Design review: a minibinder for an anti-sigma factor antagonist

The target is an anti-sigma factor antagonist from the PVC group of bacteria, and the sequence used may be a single domain of the protein.

Target sequence: MELNCTRKDNVGIVALHGALTAATVDAFREQLRSWQEAESDVLNYVVDMGDVDFMDSAGLGALIATLKRITERGGDLKIAGLQKKPRMVFEITRAYKVFEIYDSVDEAVRSYSD

Starting binder, 63 residues in three helices: MSFRERLEAFAEAVKEITDEDIDRKVEEFFDGDFSDEKEEKEIKEALKNFLENILELIKKLLK

The two are predicted to dock like this:
Amino acid sequence: MELNCTRKDNVGIVALHGALTAATVDAFREQLRSWQEAESDVLNYVVDMGDVDFMDSAGLGALIATLKRITERGGDLKIAGLQKKPRMVFEITRAYKVFEIYDSVDEAVRSYSD
Amino acid sequence: MSFRERLEAFAEAVKEITDEDIDRKVEEFFDGDFSDEKEEKEIKEALKNFLENILELIKKLLK
């Protein structure tokens, strides 16, 4: 699991690469925590899952726990770019009840300005 | 909606998911092509375990 974090229009863009699973969630959490400490004025986030080909329940749990921490600071976390398998997971679990989901990062970023 | 309200709505939605919902979604994923019955069964079981794990997590977060 590799993270590439950037900021655009005061939104934190967290690009994930590879699988988001029990084996990779610790690396995800630590890398994101480090970036958030360095960019502590960023409140709103988009997780770009365009290069994520698989996700298990630990991965979804990590996203929910991350959303919790972000909302405690007054922000939000939105999902973008779901591939077919992770998209099926979000659909069958009804995770769109807890996350706003967009086809692209640009759409998700714009949603914070609307 | 607050995080807690969103999570509560998510919990209620997960509780309503049935084996038939899982069967239907898996069938849609394979487009009705059951060329590997063992793989389909394994995916259905994985989804059931996935839902159980997520519901357990939601319950912990709501405490």

The site is mostly helical. One stretch of the target presents S57, L60, G61, I64, A65, L67, K68 and T71. Another runs from K84 through M88, V89, E91, I92 and T93 to R94, K97 and V98, and a strand contributes D76. Hydrophobic side chains make up much of this surface, with charged ones around them.

All structures and binding effects here are computational predictions, and none was measured experimentally. Each variant is made from, and compared with, the best design so far, called the working design. Replacements always refer to the binder.

Variant 1. R6Y replaces an arginine in binder helix 1 that forms a salt bridge with target D76, hydrogen-bonds to the backbone of V98 and lies against L67 and V98. The prediction is that R6Y greatly weakens binding. The binder can no longer be placed on the target with confidence, so there are no new contacts to interpret. Tyrosine lacks the positive charge that pairs with D76, which probably accounts for part of the loss.

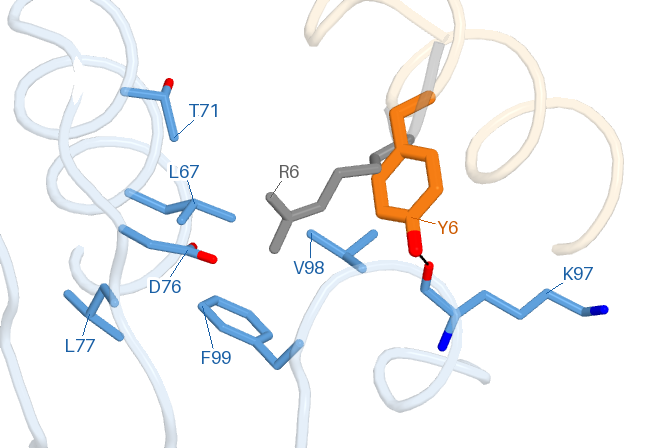
R6Y near target L67, D76 and V98, with the old side chain in gray, the new one in orange and target residues in blue. Each close-up shows one of several predicted models, with close polar atoms joined by dashes; the text follows the consensus of the predictions, so the two can differ.

Variant 2. R6L puts leucine in place of the same arginine, the partner of target D76 and V98. The computed verdict is reduced binding. Leucine only grazes target K97 and V98 and makes neither polar interaction, while binder F3 slips off target I64 and T71. With both an aromatic and an aliphatic side chain faring poorly, the position seems to need arginine's reach and charge. R6 stays.

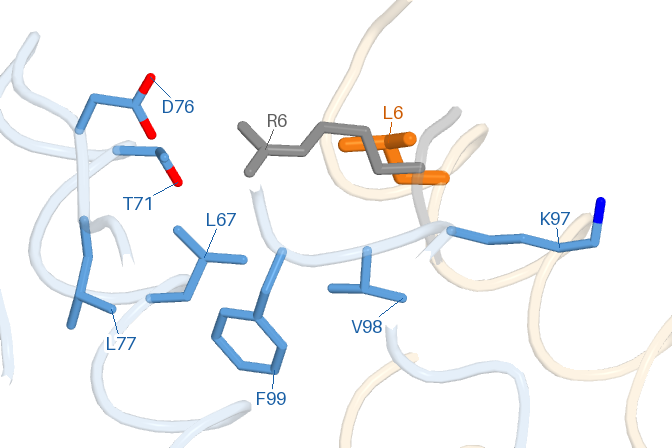
R6L with target L67, D76, K97 and V98.

Variant 3. F10M replaces a helix 1 phenylalanine that rests on target I64, T93, R94, A95, K97 and V98. This replacement improves predicted affinity for the target. Methionine keeps all those neighbors except K97. Binder V14 gains target T93, although binder I17 loses it and the salt bridge from binder D21 to target R94 disappears. A flexible hydrophobic chain may fit this patch better than a rigid ring. F10M enters the working design.

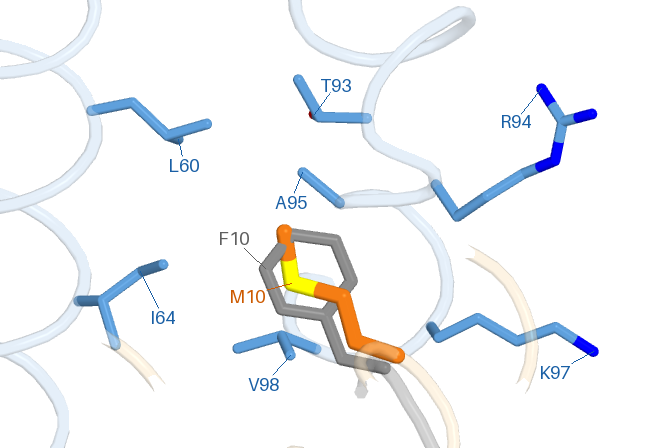
F10M among target I64, T93, R94, A95 and V98.

Variant 4. L7F and I17P are made together. Binder L7, in helix 1, only brushes target I64 and V98, while I17, in the following loop, lies against target I92 and R94. For this variant, the predicted affinity declines sharply. F7 settles against target I64, but P17 has no lasting contact, and binder L57 and L61 lose target G61 and I64. Proline may distort the loop, or the larger ring may push helix 3 aside; the pair does not separate these explanations.

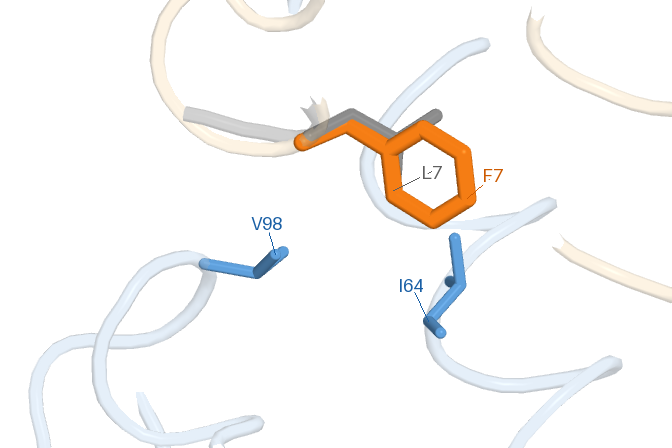
L7F beside target I64 and V98.

Variant 5. A9E replaces a helix 1 alanine that touches target K97. Predicted affinity is essentially unaltered. The glutamate makes only glancing contact with the lysine and forms no salt bridge. Opposite charges at an exposed edge often gain little, since water already solvates both. The working design keeps A9.

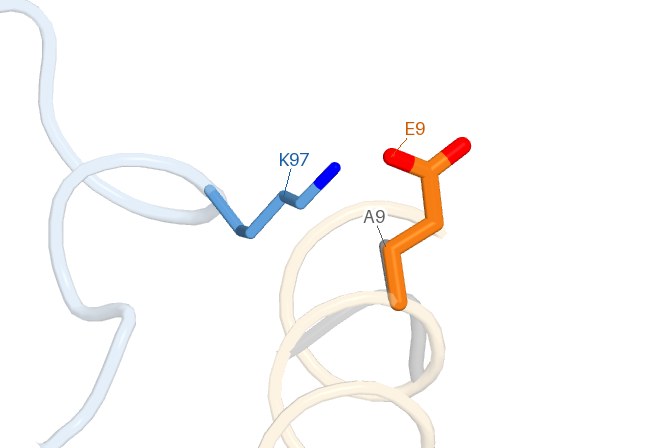
A9E next to target K97.

Variant 6. I17V shortens the loop residue that meets target I92 and R94, and L57I alters a helix 3 residue lying over target G61. The variant is predicted to bind more readily than the working design. Binder V17 retains target I92, binder I57 touches target S57 as well as G61, and binder D21 recovers its salt bridge with target R94. The smaller valine may leave room for that bridge, and isoleucine may cover the glycine surface better, but neither can be credited alone. Both are carried forward.

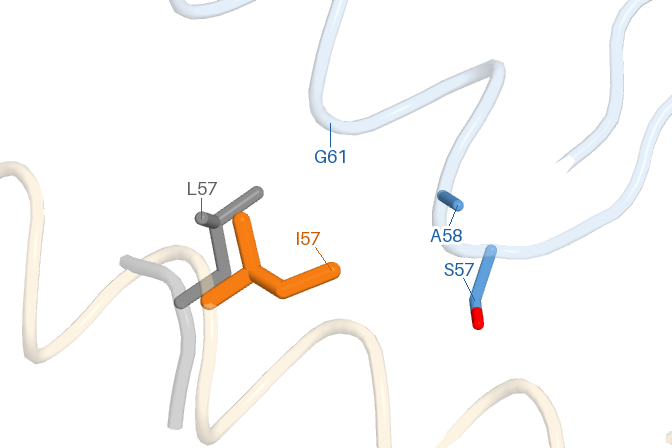
L57I over target S57, A58 and G61.

Variant 7. N49R changes a helix 3 asparagine that has no persistent contact with the target. The expectation is that N49R leaves binding about the same. The arginine finds no partner either, which likely explains why the added charge does so little. It is not kept.

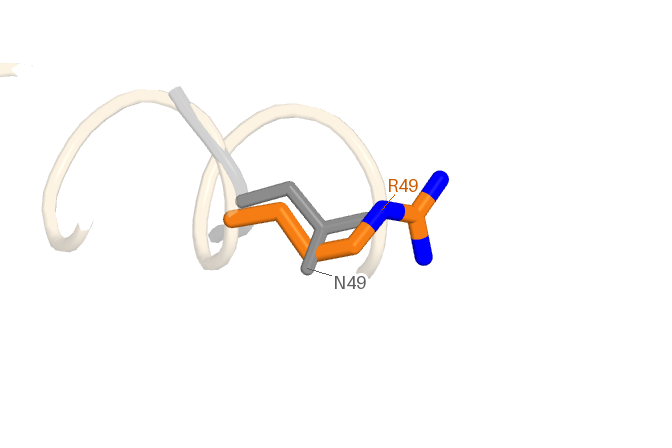
N49R, with no target residue close enough to draw.

Variant 8. L51V, I54V and L61F all fall in binder helix 3. L51 touches target I92 and T93, I54 touches target L60, and L61 touches target I64 and A65 while its backbone hydrogen-bonds to K68. The modelled verdict is reduced binding. V51 keeps only I92, V54 trades L60 for T93, and F61 lies against I64, A65 and K68 without the hydrogen bond. Binder M10 also loses target I64. Shortening two neighboring side chains may loosen the central packing, though no replacement is isolated here.

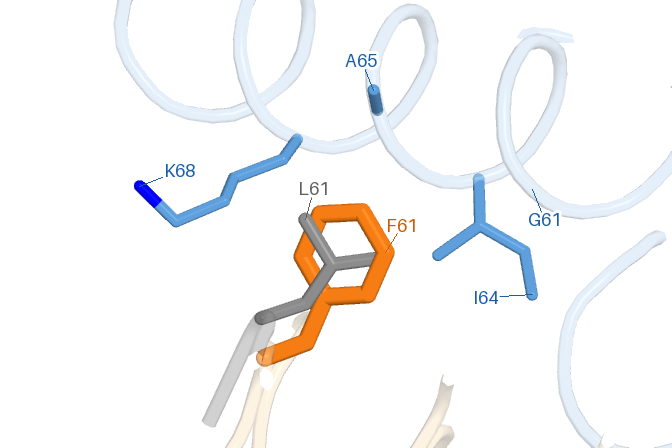
L61F with target G61, I64, A65 and K68.

Variant 9. F3D, F29W and L61Y span all three binder helices. F3 covers target I64, L67, K68 and T71. F29 rests on target K84, K85 and M88, and its backbone hydrogen-bonds to K84. L61 meets target I64, A65 and K68. Together these replacements weaken predicted affinity by a wide margin. D3 gains a salt bridge with K68 but abandons I64 and L67, W29 loses K84, and Y61 keeps its neighbors without the hydrogen bond. Binder K25 and L47 also leave target M88. Lost hydrophobic cover at both ends of the site is a plausible cause, but the blame cannot be divided.

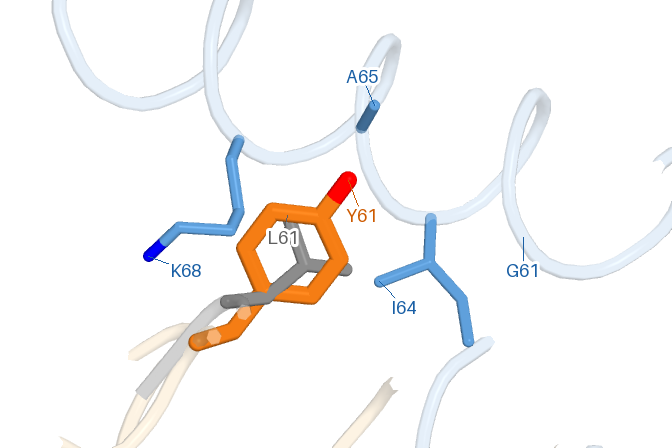
L61Y with target G61, I64, A65 and K68.

Variant 10. F34G removes a loop side chain with no regular target contact, and L61F again replaces the leucine beside target I64, A65 and K68. For this variant, the computed affinity holds steady. G34 stays clear of the target, and F61 lies against the same residues as the leucine, minus the hydrogen bond. Unless the effects cancel, phenylalanine is tolerated here, which points toward the valines in variant 8. Neither replacement is adopted.

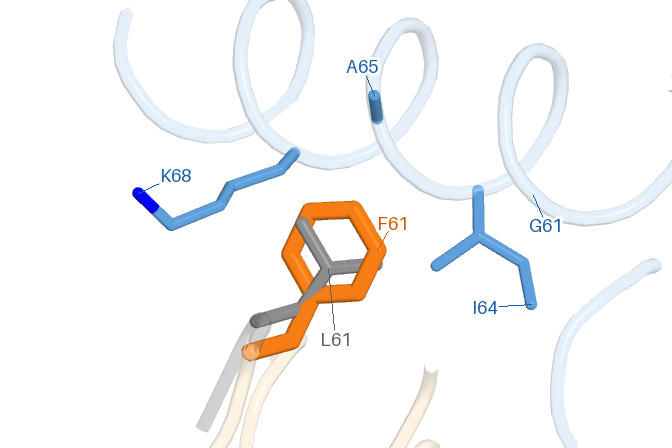
L61F against target I64, A65 and K68.

Variant 11. K15L, I43L and F50L are combined. Binder K15, in helix 1, has no stable target contact. In helix 3, I43 just reaches target M88, and F50 spreads across target D56, S57, L60, V89 and T93. Predicted affinity is improved. L15 remains off the interface, L43 sits properly against M88, and L50 keeps S57, V89 and T93. Binder I54 gains target T93, and binder V17 shifts from target I92 to R94. A smaller residue at 50 may let helix 3 seat better, though the gain belongs to the set. All three join the working design.

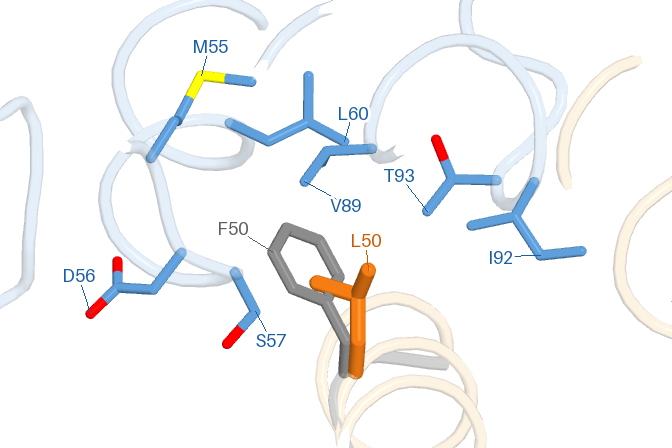
F50L among target D56, S57, L60, V89 and T93.

Variant 12. L61F is now made alone, replacing the leucine that touches target I64 and A65 and hydrogen-bonds through its backbone to K68. The variant is predicted to bind about as readily as the working design. The ring meets all of these residues, the hydrogen bond goes, and nothing shifts elsewhere. This position near the binder's end seems open enough to accept extra bulk without benefiting from it. L61 stays.

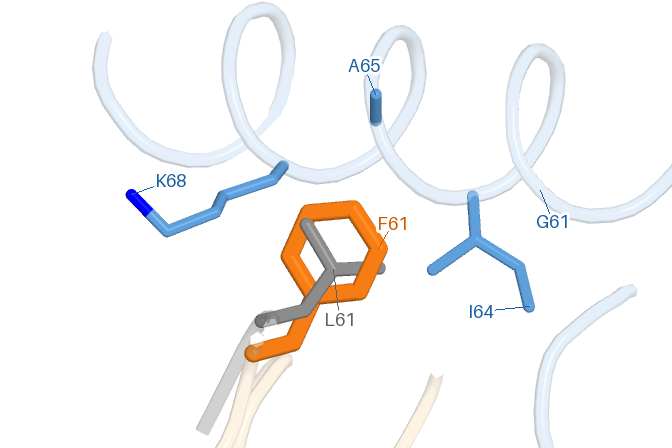
L61F alongside target G61, I64, A65 and K68.

Variant 13. I57F replaces the binder isoleucine over target S57 and G61, and L61M replaces the leucine at target I64, A65 and K68. The prediction is that the pair leaves binding roughly unchanged. F57 exchanges target S57 for I64, and M61 keeps its neighbors without the hydrogen bond. Binder N53 gains a hydrogen bond to target S57, while binder L7 loses target I64. These gains and losses may simply balance, and the pair is set aside.

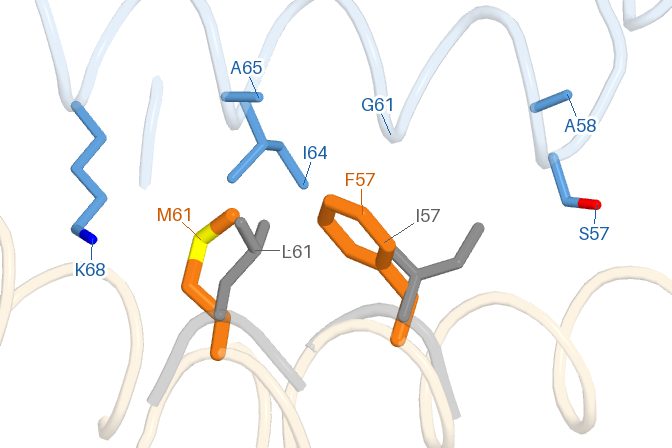
I57F and L61M along target S57, G61, I64, A65 and K68.

Variant 14. K38E reverses the charge of a helix 3 residue that does not engage the target. The computed verdict is unchanged binding. The glutamate is no more engaged, so charge this far from the site appears to matter little. K38 is retained.

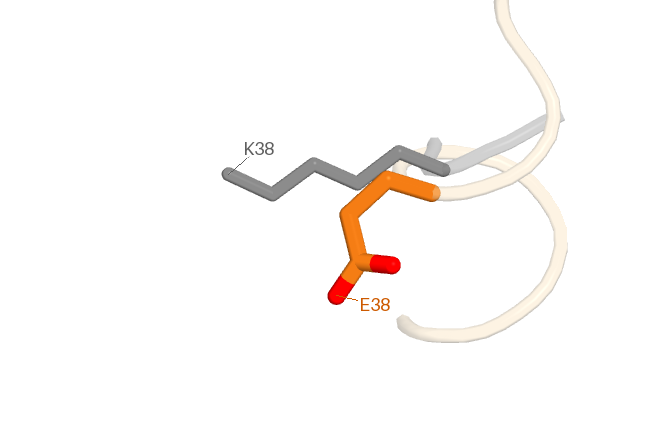
K38E, with no target residue near enough to show.

Variant 15. S35A removes a hydroxyl from a binder loop residue with no consistent target contact. This leaves predicted affinity much as it is. Alanine also makes no contact, and the hydroxyl seems unimportant to the interface. The working design keeps S35.

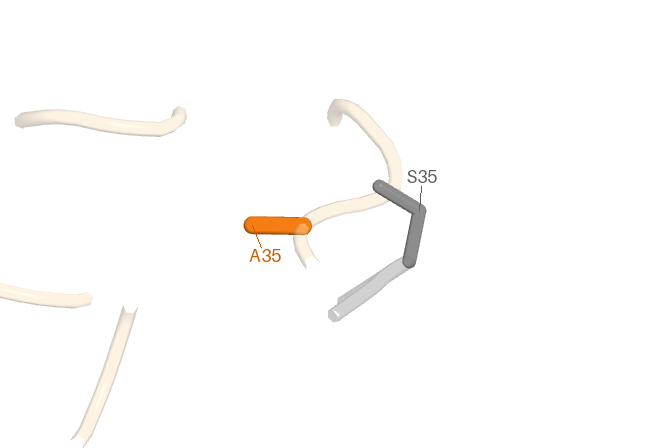
S35A, with no target residue within drawing range.

Variant 16. L50F restores the original ring where leucine touches target S57, V89 and T93, and I54L replaces the isoleucine on target L60 and T93. For this variant, the predicted affinity declines. F50 regains target D56 and L60, L54 keeps the same partners, and binder V17 moves from target R94 back to I92. The broader contacts do not explain the loss. It agrees with variant 11 in suggesting that leucine fits better at 50, but I54L could be responsible.

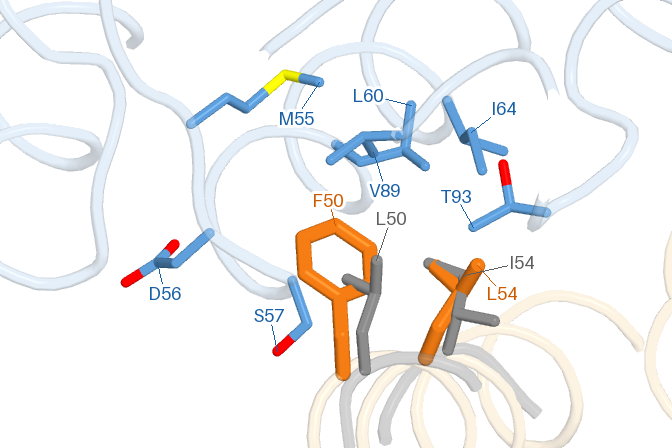
L50F and I54L with target D56, S57, L60, V89 and T93.

Variant 17. I54V shortens the binder residue on target L60 and T93, and L61F once more replaces the leucine at target I64, A65 and K68. Predicted affinity is about unaltered. V54 keeps its partners and adds target S57, F61 behaves as before, and binder F3 and M10 lose target T71 and I64 respectively. Since L61F is neutral alone, valine appears acceptable at 54. That makes L51V the leading suspect in variant 8, although the working design has changed since. Neither replacement is kept.

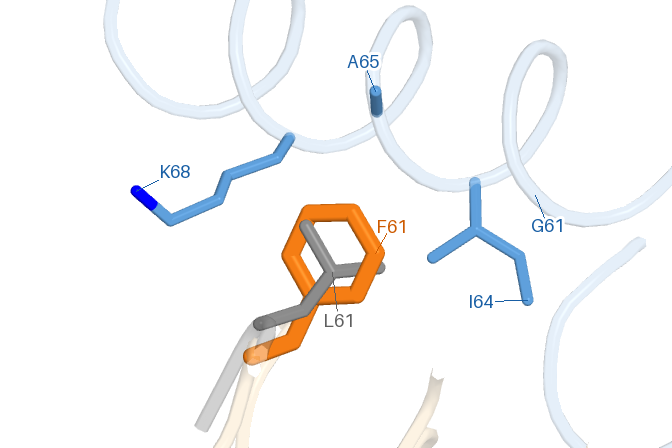
L61F by target I64, A65 and K68.

Variant 18. V17D puts an acid in place of the loop valine that rests against target R94. The variant is predicted to bind less readily than the working design. D17 forms a salt bridge with R94, but binder D21 loses its own. Binder K25 gives up target M88 and its salt bridge with E91, ending up near the like-charged R94. The new pair seems to displace an existing network, and added contacts from binder F30 to target K84 and M88 do not compensate. V17 stays.

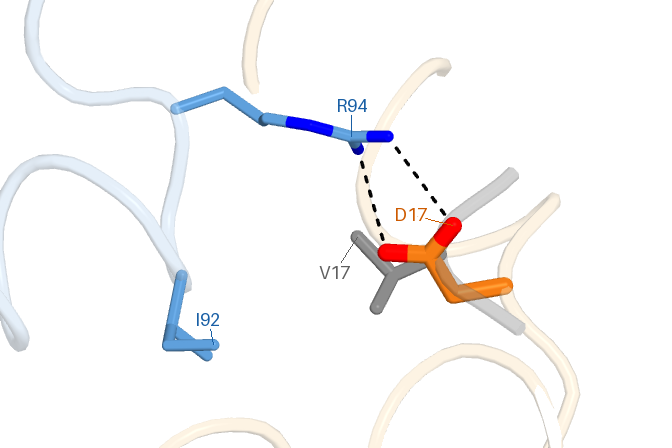
V17D beside target I92 and R94.

The best design overall is variant 11, which carries F10M, K15L, I17V, I43L, F50L and L57I. It is predicted to bind far better than the starting design, and its modelled interface is confident.

Final sequence: MSFRERLEAMAEAVLEVTDEDIDRKVEEFFDGDFSDEKEEKELKEALKNLLENILEIIKKLLK

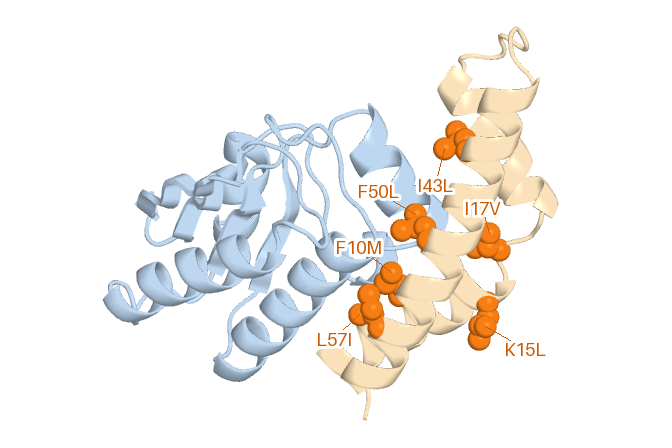
The final complex, with the target in pale blue, the binder in pale orange and side chains that differ from the start as orange spheres.

The predictions favor a hydrophobic face held by a few specific charge pairs. The clearest requirements are in binder helix 1: arginine at 6 to reach target D76 and the V98 backbone, and methionine over phenylalanine at 10, between target I64, T93 and V98. Binder F3 covers target I64 and L67, and F29 covers target K84, K85 and M88. Both are worth keeping, though they were only changed in combination. A small hydrophobic residue at 17 sits well with the salt bridges from binder D21 to target R94 and binder K25 to target E91.

Along helix 3, the predictions favor medium aliphatic side chains, on evidence mostly from combined replacements: leucine at 43 and 47 against target M88, leucine at 50 and 51 over target V89, I92 and T93, isoleucine or valine at 54 on target L60, and isoleucine at 57 over target G61. Binder position 61 accepts several hydrophobic residues, and the changes tried at 9, 34, 35, 38 and 49 offer no predicted gain.

The models argue against tyrosine or leucine at 6 and aspartate at 17, and less directly against proline at 17, aspartate at 3, valine at 51 and phenylalanine at 50. They give no reason to trade hydrophobic cover or an established charge pair for a new salt bridge.